# Side-chain swaps in a minibinder against an Anaeramoeba Kelch repeat and BTB protein

A leucine on one of the target's helices lies at the heart of this site, with nonpolar neighbours beside it and charged residues around the edge. The target is a Kelch repeat and BTB domain-containing protein from Anaeramoeba ignava, possibly a single domain of it, and the binder is a helical protein of 66 residues. All structures and binding outcomes here are computed, and none has been measured.

Target sequence: MKRIYLNENEKDFTIERASKSFNFHKLILIMRSELYRGMFLSVTNDTSNKVTDYSELSDESFEILEYWIYTNKIKKGIKITQKILDEIERGMDYFQLNESKNNILLMVTEQFKNQN

Starting binder: LTEEDLELYREVLAYRKASGDPRASAKFARQLEAIRDAIREEPDPQLLREMRRLLRAVAEEMRARQ

Structure prediction before any mutation:
Amino acid sequence: MKRIYLNENEKDFTIERASKSFNFHKLILIMRSELYRGMFLSVTNDTSNKVTDYSELSDESFEILEYWIYTNKIKKGIKITQKILDEIERGMDYFQLNESKNNILLMVTEQFKNQN
Amino acid sequence: LTEEDLELYREVLAYRKASGDPRASAKFARQLEAIRDAIREEPDPQLLREMRRLLRAVAEEMRARQ
């Protein structure tokens, strides 16, 4: 697990969800997401420190994406349901996550198959 | 990390330091250093490729804005 994920003091960006807010390192989001890369590196540079999440993902699915963003992994003990599988696919699209050959979708699908 | 990666890293840091708000530049440098150190500690080929891509994108934006 990356030590950056545990460093709360340097987090400078917030994704606000209906249930709660999630704090991130802006530079990590730029590295892992074409959406945030375009948002923060464009000529017009958005200096915002928060955004409202309209993805409608469950918190469980969002937390899986958060962990993957920081680690490029999913946790082995997490139960993957069909709902989570569907939500991860939608979340990848919504957040435009950078990936080689859809790595997170492959990881979640494989774990789903192994559990069912 | 290659020598080319380290040169690009230093170029990006120097540009940010010269062209920006000192507090924002310091935060950017700390976050970038933390990413570098984390990849060194737990190497992941995907994360390394994405860090390189990030550095190139930042450098390209810098040159385009000059």
């Amino acid at each position: 697990m990356k030590r950056i994920y545990l460093n709360e003091n340097e987090k400078d960006f917030t994704i606000e969800r209906a249930s709660k807010s999630f704090n991130f390192h802006k530079l990590i989001l730029i590295m892992r997401s074409e959406l945030y890369r375009g948002m923060f590196l464009s000529v017009t540079n958005d200096t915002s420190n928060k955004v409202t999440d309209y993805s409608e993902l469950s918190d469980e699915s969002f937390e899986i994406l958060e962990y993957w963003i920081y680690t490029n992994k999913i946790k082995k003990g997490i139960k993957i349901t069909q709902k989570i599988l569907d939500e991860i696919e939608r979340g990848m699209d919504y957040f435009q996550l950078n990936e080689s050959k859809n790595n997170i979708l492959l990881m979640v699908t494989e774990q789903f198959k192994n559990q069912n | 990390l290659t020598e080319e990666d380290l040169e690009l890293y230093r170029e990006v840091l120097a540009y940010r330091k010269a062209s920006g708000d000192p507090r924002a530049s310091a935060k950017f440098a700390r976050q970038l250093e933390a990413i570098r150190d984390a990849i060194r500690e737990e190497p992941d080929p995907q994360l390394l490729r994405e860090m390189r891509r990030l550095l190139r994108a930042v450098a390209e934006e810098m040159r385009a804005r000059q």

That leucine is target Leu27. The binder surrounds it with Phe28, Gln31, Leu32 and Ile35 from helix 2 and Leu54 from helix 3. Each design below is built on the running best, initially the starting binder, and compared with it. Swaps always refer to binder positions.

## K27R, L32F and E41L

Predicted binding by this triple variant trails that of the running best. All three swaps lie in helix 2. Arg27 keeps the lysine's salt bridge to target Asp12, and Phe32 still rests on target Leu27. Leu41 touches target Arg3 but cannot form the salt bridge that glutamate makes. Losing that charge pair is a plausible cost, although the swaps are not tested separately.

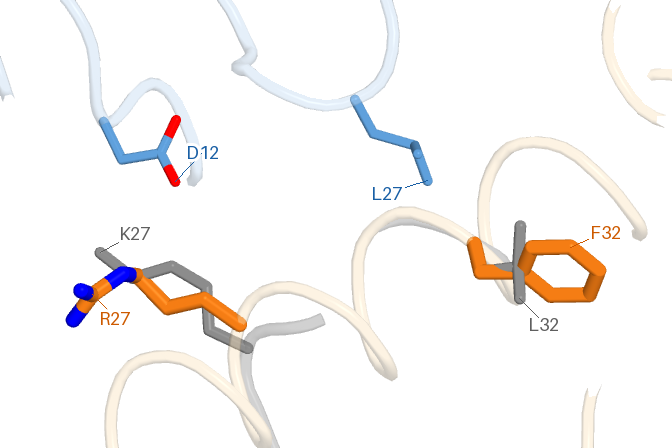
K27R and L32F beside target Asp12 and Leu27, with old side chains in gray, new ones in orange and target residues in blue. These views use one predicted model apiece and draw its polar contacts as dashes; the text follows the consensus of the predictions, so the two can differ.

## Q31H

Expected affinity with Q31H is severely compromised. Binder Gln31 lies against target Leu27 and hydrogen-bonds to the backbone of target Glu10. With histidine, the binder cannot be placed reliably. A hydrogen bond depends on distance and angle, so the stiffer ring may struggle to reproduce the glutamine's geometry in this setting.

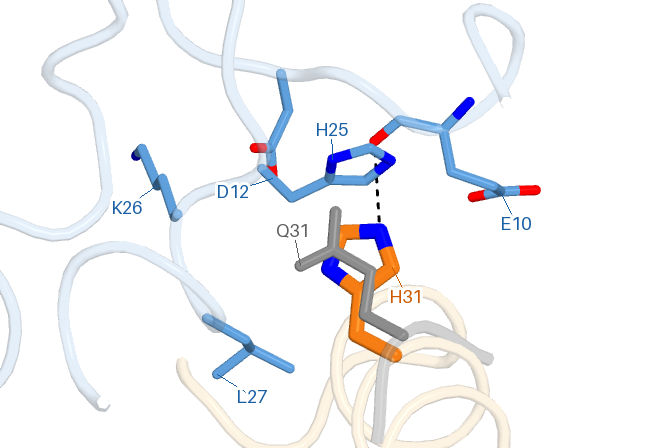
Q31H among target Glu10, Asp12, His25 and Leu27.

## E61A

The modelled interaction of the E61A variant keeps roughly the strength of the running best. Binder Glu61, in helix 3, only grazes target Leu41 and Val43, and alanine still brushes Leu41. The carboxylate seems to contribute little here. The swap is not carried forward.

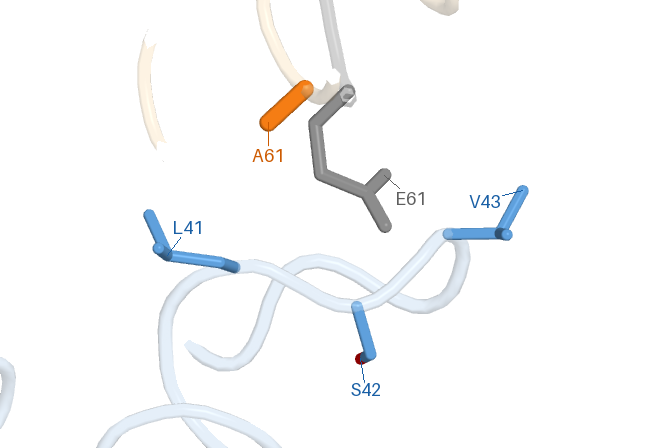
E61A near target Leu41, Ser42 and Val43.

## E50I

Predicted binding by the E50I variant falls far behind that of the running best. Binder Glu50, in helix 3, lies along target Arg32 and forms a salt bridge with it. The isoleucine variant has no dependable bound arrangement. A likely reason is that a branched hydrocarbon leaves the arginine without its negative partner.

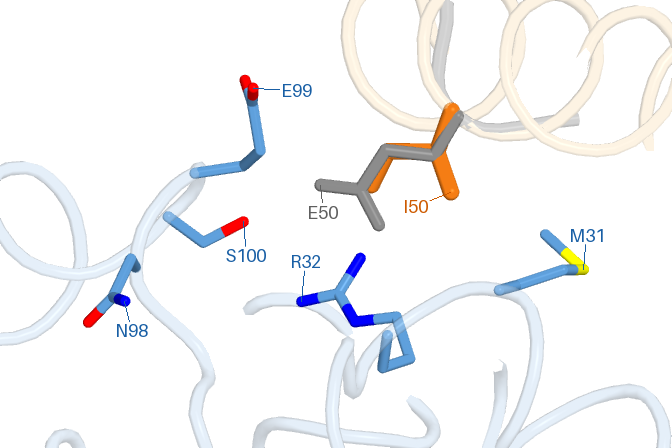
E50I with target Met31, Arg32 and Glu99.

## A57G

Expected affinity improves with A57G, and this design becomes the running best. Binder Ala57, in helix 3, lightly touches target Arg37 and Leu41, while glycine just reaches Arg37. Glycine usually destabilizes a helix, and these slight contacts do not explain the gain. Removing the methyl group might let the helix settle more comfortably against the target.

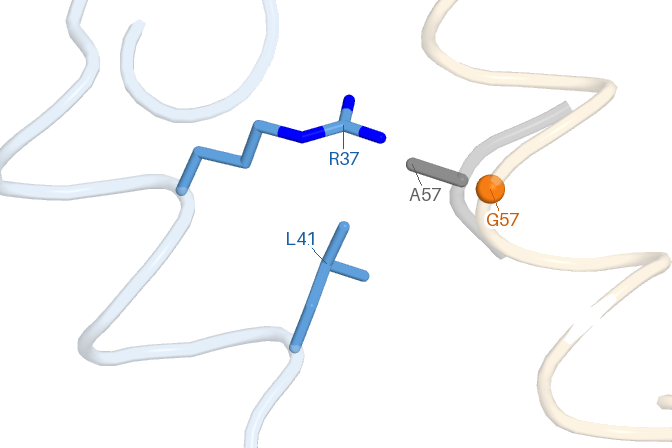
A57G opposite target Arg37 and Leu41.

## Q31H with Gly57 in place

The modelled interaction of the Q31H variant loses much of its strength against the running best. Binder Gln31 now hydrogen-bonds to target Asp12 and to the backbones of target Glu10 and Leu27, while nestling against His25 and Leu27. Histidine again leaves the binder's placement uncertain, which suggests that Gly57 alone does not help the ring fit this network.

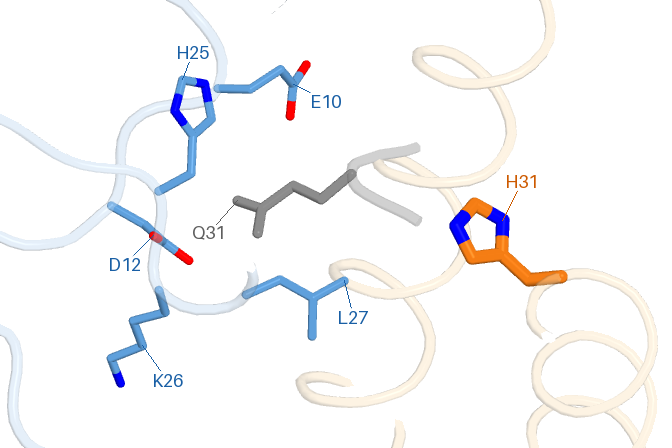
Q31H laid onto the earlier design's pose, near target Glu10, Asp12, His25 and Leu27.

## Y15L

Predicted binding by the Y15L variant surpasses that of the running best, so Leu15 is carried forward with Gly57. Position 15 is in helix 1, where neither side chain makes lasting contact with the target. Elsewhere, binder Glu61 comes to rest on target Ser42, binder Arg65 hydrogen-bonds to that serine's backbone, and binder Gln46 loses its packing on target Ser100. The effect is presumably indirect, perhaps through how the binder's helices fit together.

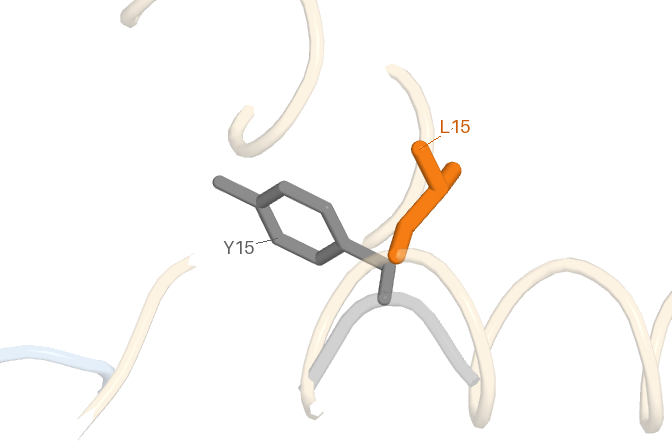
Y15L, with no target residue close enough to be drawn.

## L47P

Expected affinity drops sharply with L47P. Binder Leu47, near the start of helix 3, sits against target Arg32, Thr71 and Asn72, whereas proline only skims target Met1 and Thr71. The binder shifts, gaining some packing on target Ile4 and Met31 but losing salt bridges to target Asp12 and Lys73 and a hydrogen bond to Asn72. Proline lacks both leucine's reach and a backbone NH, so it may distort the helix as well as remove packing.

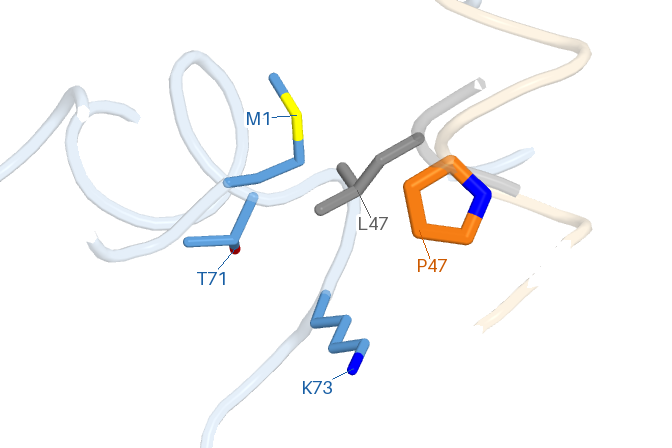
L47P with the old binder laid onto the new pose, beside target Met1, Thr71 and Lys73.

## R53M

The modelled interaction of the R53M variant loses strength against the running best. Binder Arg53, in helix 3, forms a salt bridge with target Glu34 while lying against the like-charged target Arg37. Methionine removes both the attraction and the repulsion, leaving a hydrogen bond from its backbone to Arg37. The contacts with target Ser42 also disappear. The salt bridge appears to be worth the price of a positive neighbour.

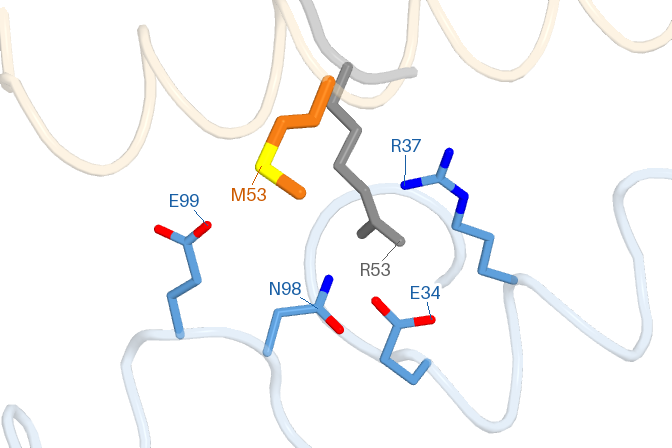
R53M beside target Glu34 and Arg37.

## Q46E, L54F and G57A

Predicted binding with these three helix 3 swaps trails that of the running best by a wide margin. Glu46 hydrogen-bonds to target Asn72 and Asn103, where glutamine makes only glancing contacts. Phe54 keeps the leucine's contacts with target Leu27, Ile30 and Met31 and also reaches Arg37, which Ala57 brushes. Binder Arg53 meanwhile loses its packing on Arg37. Added bulk at positions 54 and 57, about a turn apart, may crowd this face, but this design cannot apportion the loss.

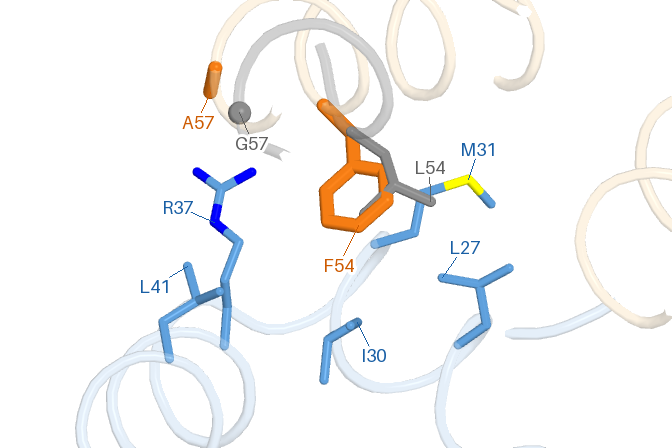
L54F and G57A against target Leu27, Ile30, Met31, Arg37 and Leu41.

## R16E, K27Y and E50R

Expected affinity is badly compromised with R16E, K27Y and E50R, and no trustworthy complex emerges. Binder Arg16, in helix 1, hardly reaches target Thr44, but binder Lys27 pairs with target Asp12 and Asp46, and binder Glu50 with target Arg32. Tyrosine cannot replace the lysine's charge, and Arg50 would set one positive group against another. Either change could matter, and a contribution from R16E cannot be excluded.

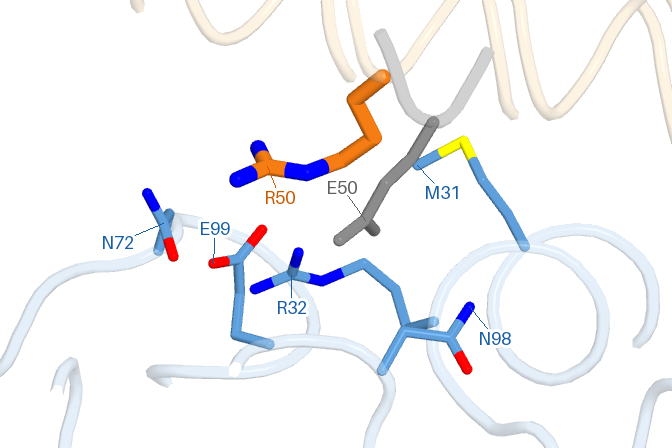
E50R laid onto the earlier design's pose, near target Arg32, Asn72 and Glu99.

## I35A, L47G and L54A

The modelled interaction of this variant is far weaker than that of the running best. Binder Ile35 and Leu54 together cover target Leu27, Ile28, Ile30 and Met31, while binder Leu47 leans on target Arg32, Thr71 and Asn72. With all three trimmed, the binder finds no convincing position. Burying nonpolar surface is a major driver of association, and these small residues probably bury too little.

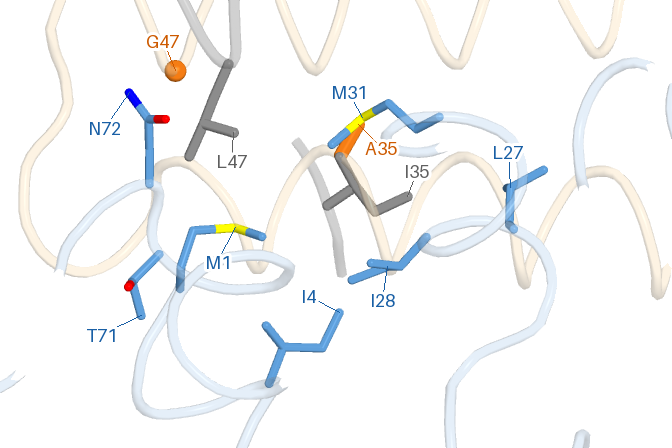
I35A and L47G laid onto the earlier design's pose, with target Leu27, Ile28, Met31, Thr71 and Asn72.

## Q31Y

Predicted binding by the Q31Y variant falls well short of that of the running best. Binder Gln31 hydrogen-bonds to target Asp12 and the backbones of target Glu10 and Leu27, whereas the tyrosine variant cannot be positioned with confidence. Its long, rigid side chain may be too large for a spot so near the target's main chain.

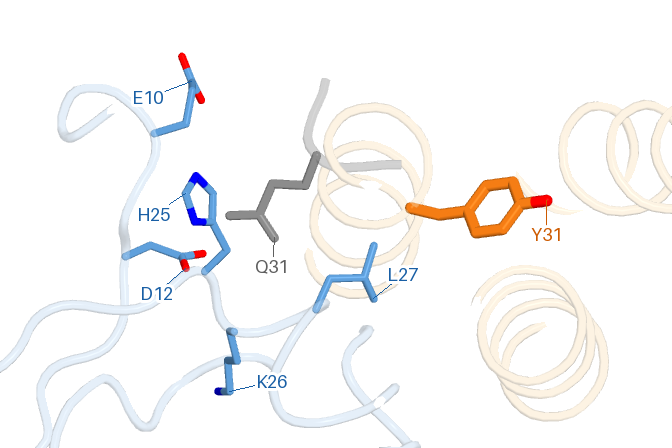
Q31Y laid onto the earlier design's pose, among target Glu10, Asp12, His25 and Leu27.

## E50D

Expected affinity improves with E50D, and Asp50 joins Leu15 and Gly57 in the running best. Aspartate keeps the salt bridge to target Arg32, though it no longer lies along that side chain. Being shorter by a methylene group, it also avoids the glutamate's close approach to target Glu99. Keeping the attraction while easing a repulsion may account for the gain.

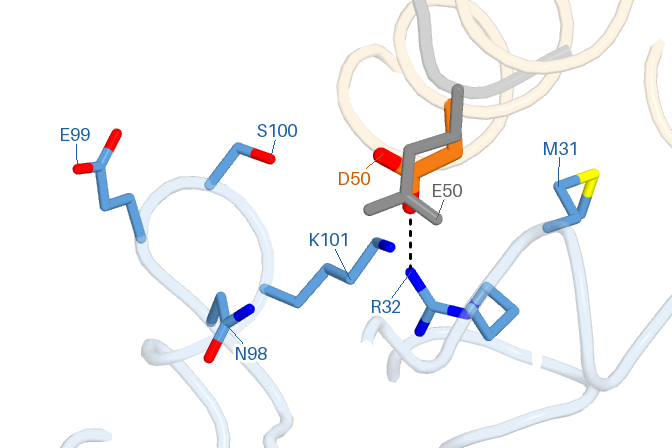
E50D near target Arg32 and Glu99.

## L54F

The modelled interaction of the L54F variant loses a great deal of strength against the running best. Phenylalanine touches target Leu27, Ile30 and Met31, just as leucine does, but the surrounding contacts rearrange. For example, binder Ile35 loses target Met31 as binder Met51 gains it, and binder Gln31 leaves target His25. The ring probably disturbs a close fit, which could also explain much of the loss when it accompanies Q46E and G57A.

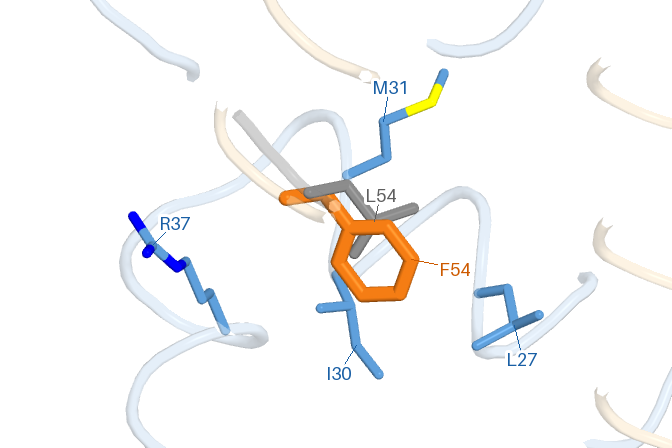
L54F against target Leu27, Ile30, Met31 and Arg37.

## Q31H, D50E and M62Q

Predicted binding with Q31H, D50E and M62Q surpasses that of the running best, and all three are kept. His31 retains the glutamine's contact with target Leu27 and its hydrogen bond to the backbone of target Glu10. It gives up target Asp12 and His25 but adds packing and hydrogen bonding to Glu10. Glu50 again lies along target Arg32 with the salt bridge intact. In helix 3, Gln62 grazes target Val43 where methionine grazes Thr44.

No single swap can take the credit. Both earlier His31 designs also carry Glu50, and this one differs from the second of them only by Leu15 and Gln62. One or both may help histidine fit, although the contacts do not show how.

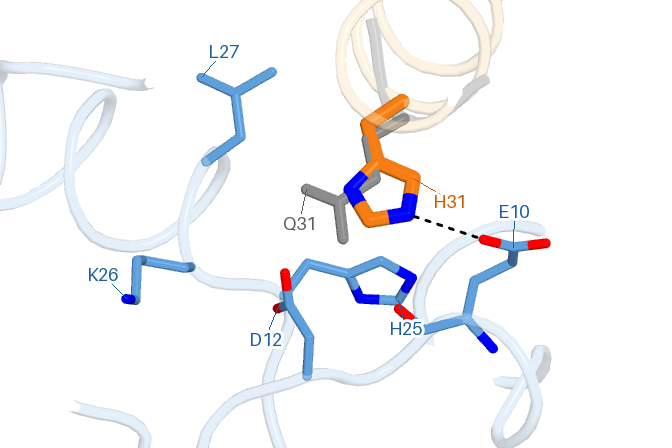
Q31H beside target Glu10, Asp12, His25 and Leu27.

## The resulting design

The best design overall carries Y15L, Q31H, A57G and M62Q. It is predicted to bind far better than the starting binder, and its interface is modelled with confidence.

Final binder: LTEEDLELYREVLALRKASGDPRASAKFARHLEAIRDAIREEPDPQLLREMRRLLRGVAEEQRARQ

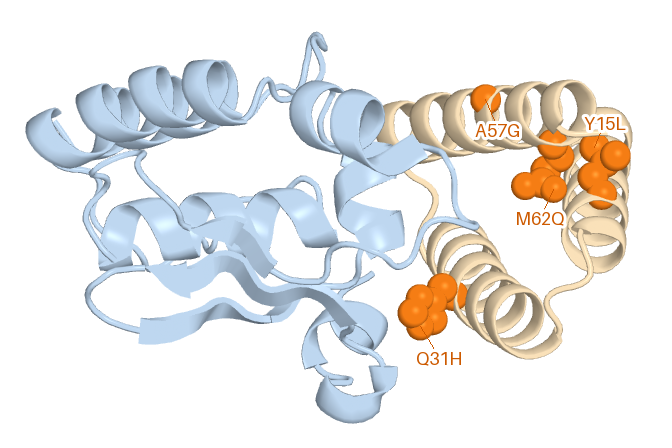
The whole final complex, with the target in pale blue, the binder in pale orange and side chains that differ from the start as orange spheres.

## What this target wants from a binder

The predictions favor a closely fitted nonpolar centre, with binder Phe28, Leu32, Ile35 and Leu54 covering target Leu27 and its neighbours, and binder Leu47 against target Arg32 and Asn72. They disfavor phenylalanine at 54, proline at 47, and trimming 35, 47 and 54 together.

Around that centre they favor complementary charges. Binder position 50 needs an acid facing target Arg32, with aspartate ahead in the direct comparison, and arginine beats methionine at 53, opposite target Glu34. The salt bridges from binder Lys27 to target Asp12 and Asp46, and from binder Glu41 to target Arg3, also look worth keeping, though that evidence comes from combined swaps.

Binder position 31 calls for a side chain that can hydrogen-bond to the backbone of target Glu10. Glutamine does so in several designs, histidine is favored only in one combination, and tyrosine is best avoided. The predictions also prefer glycine at 57 and leucine at 15, even though these binder residues touch the target little or not at all.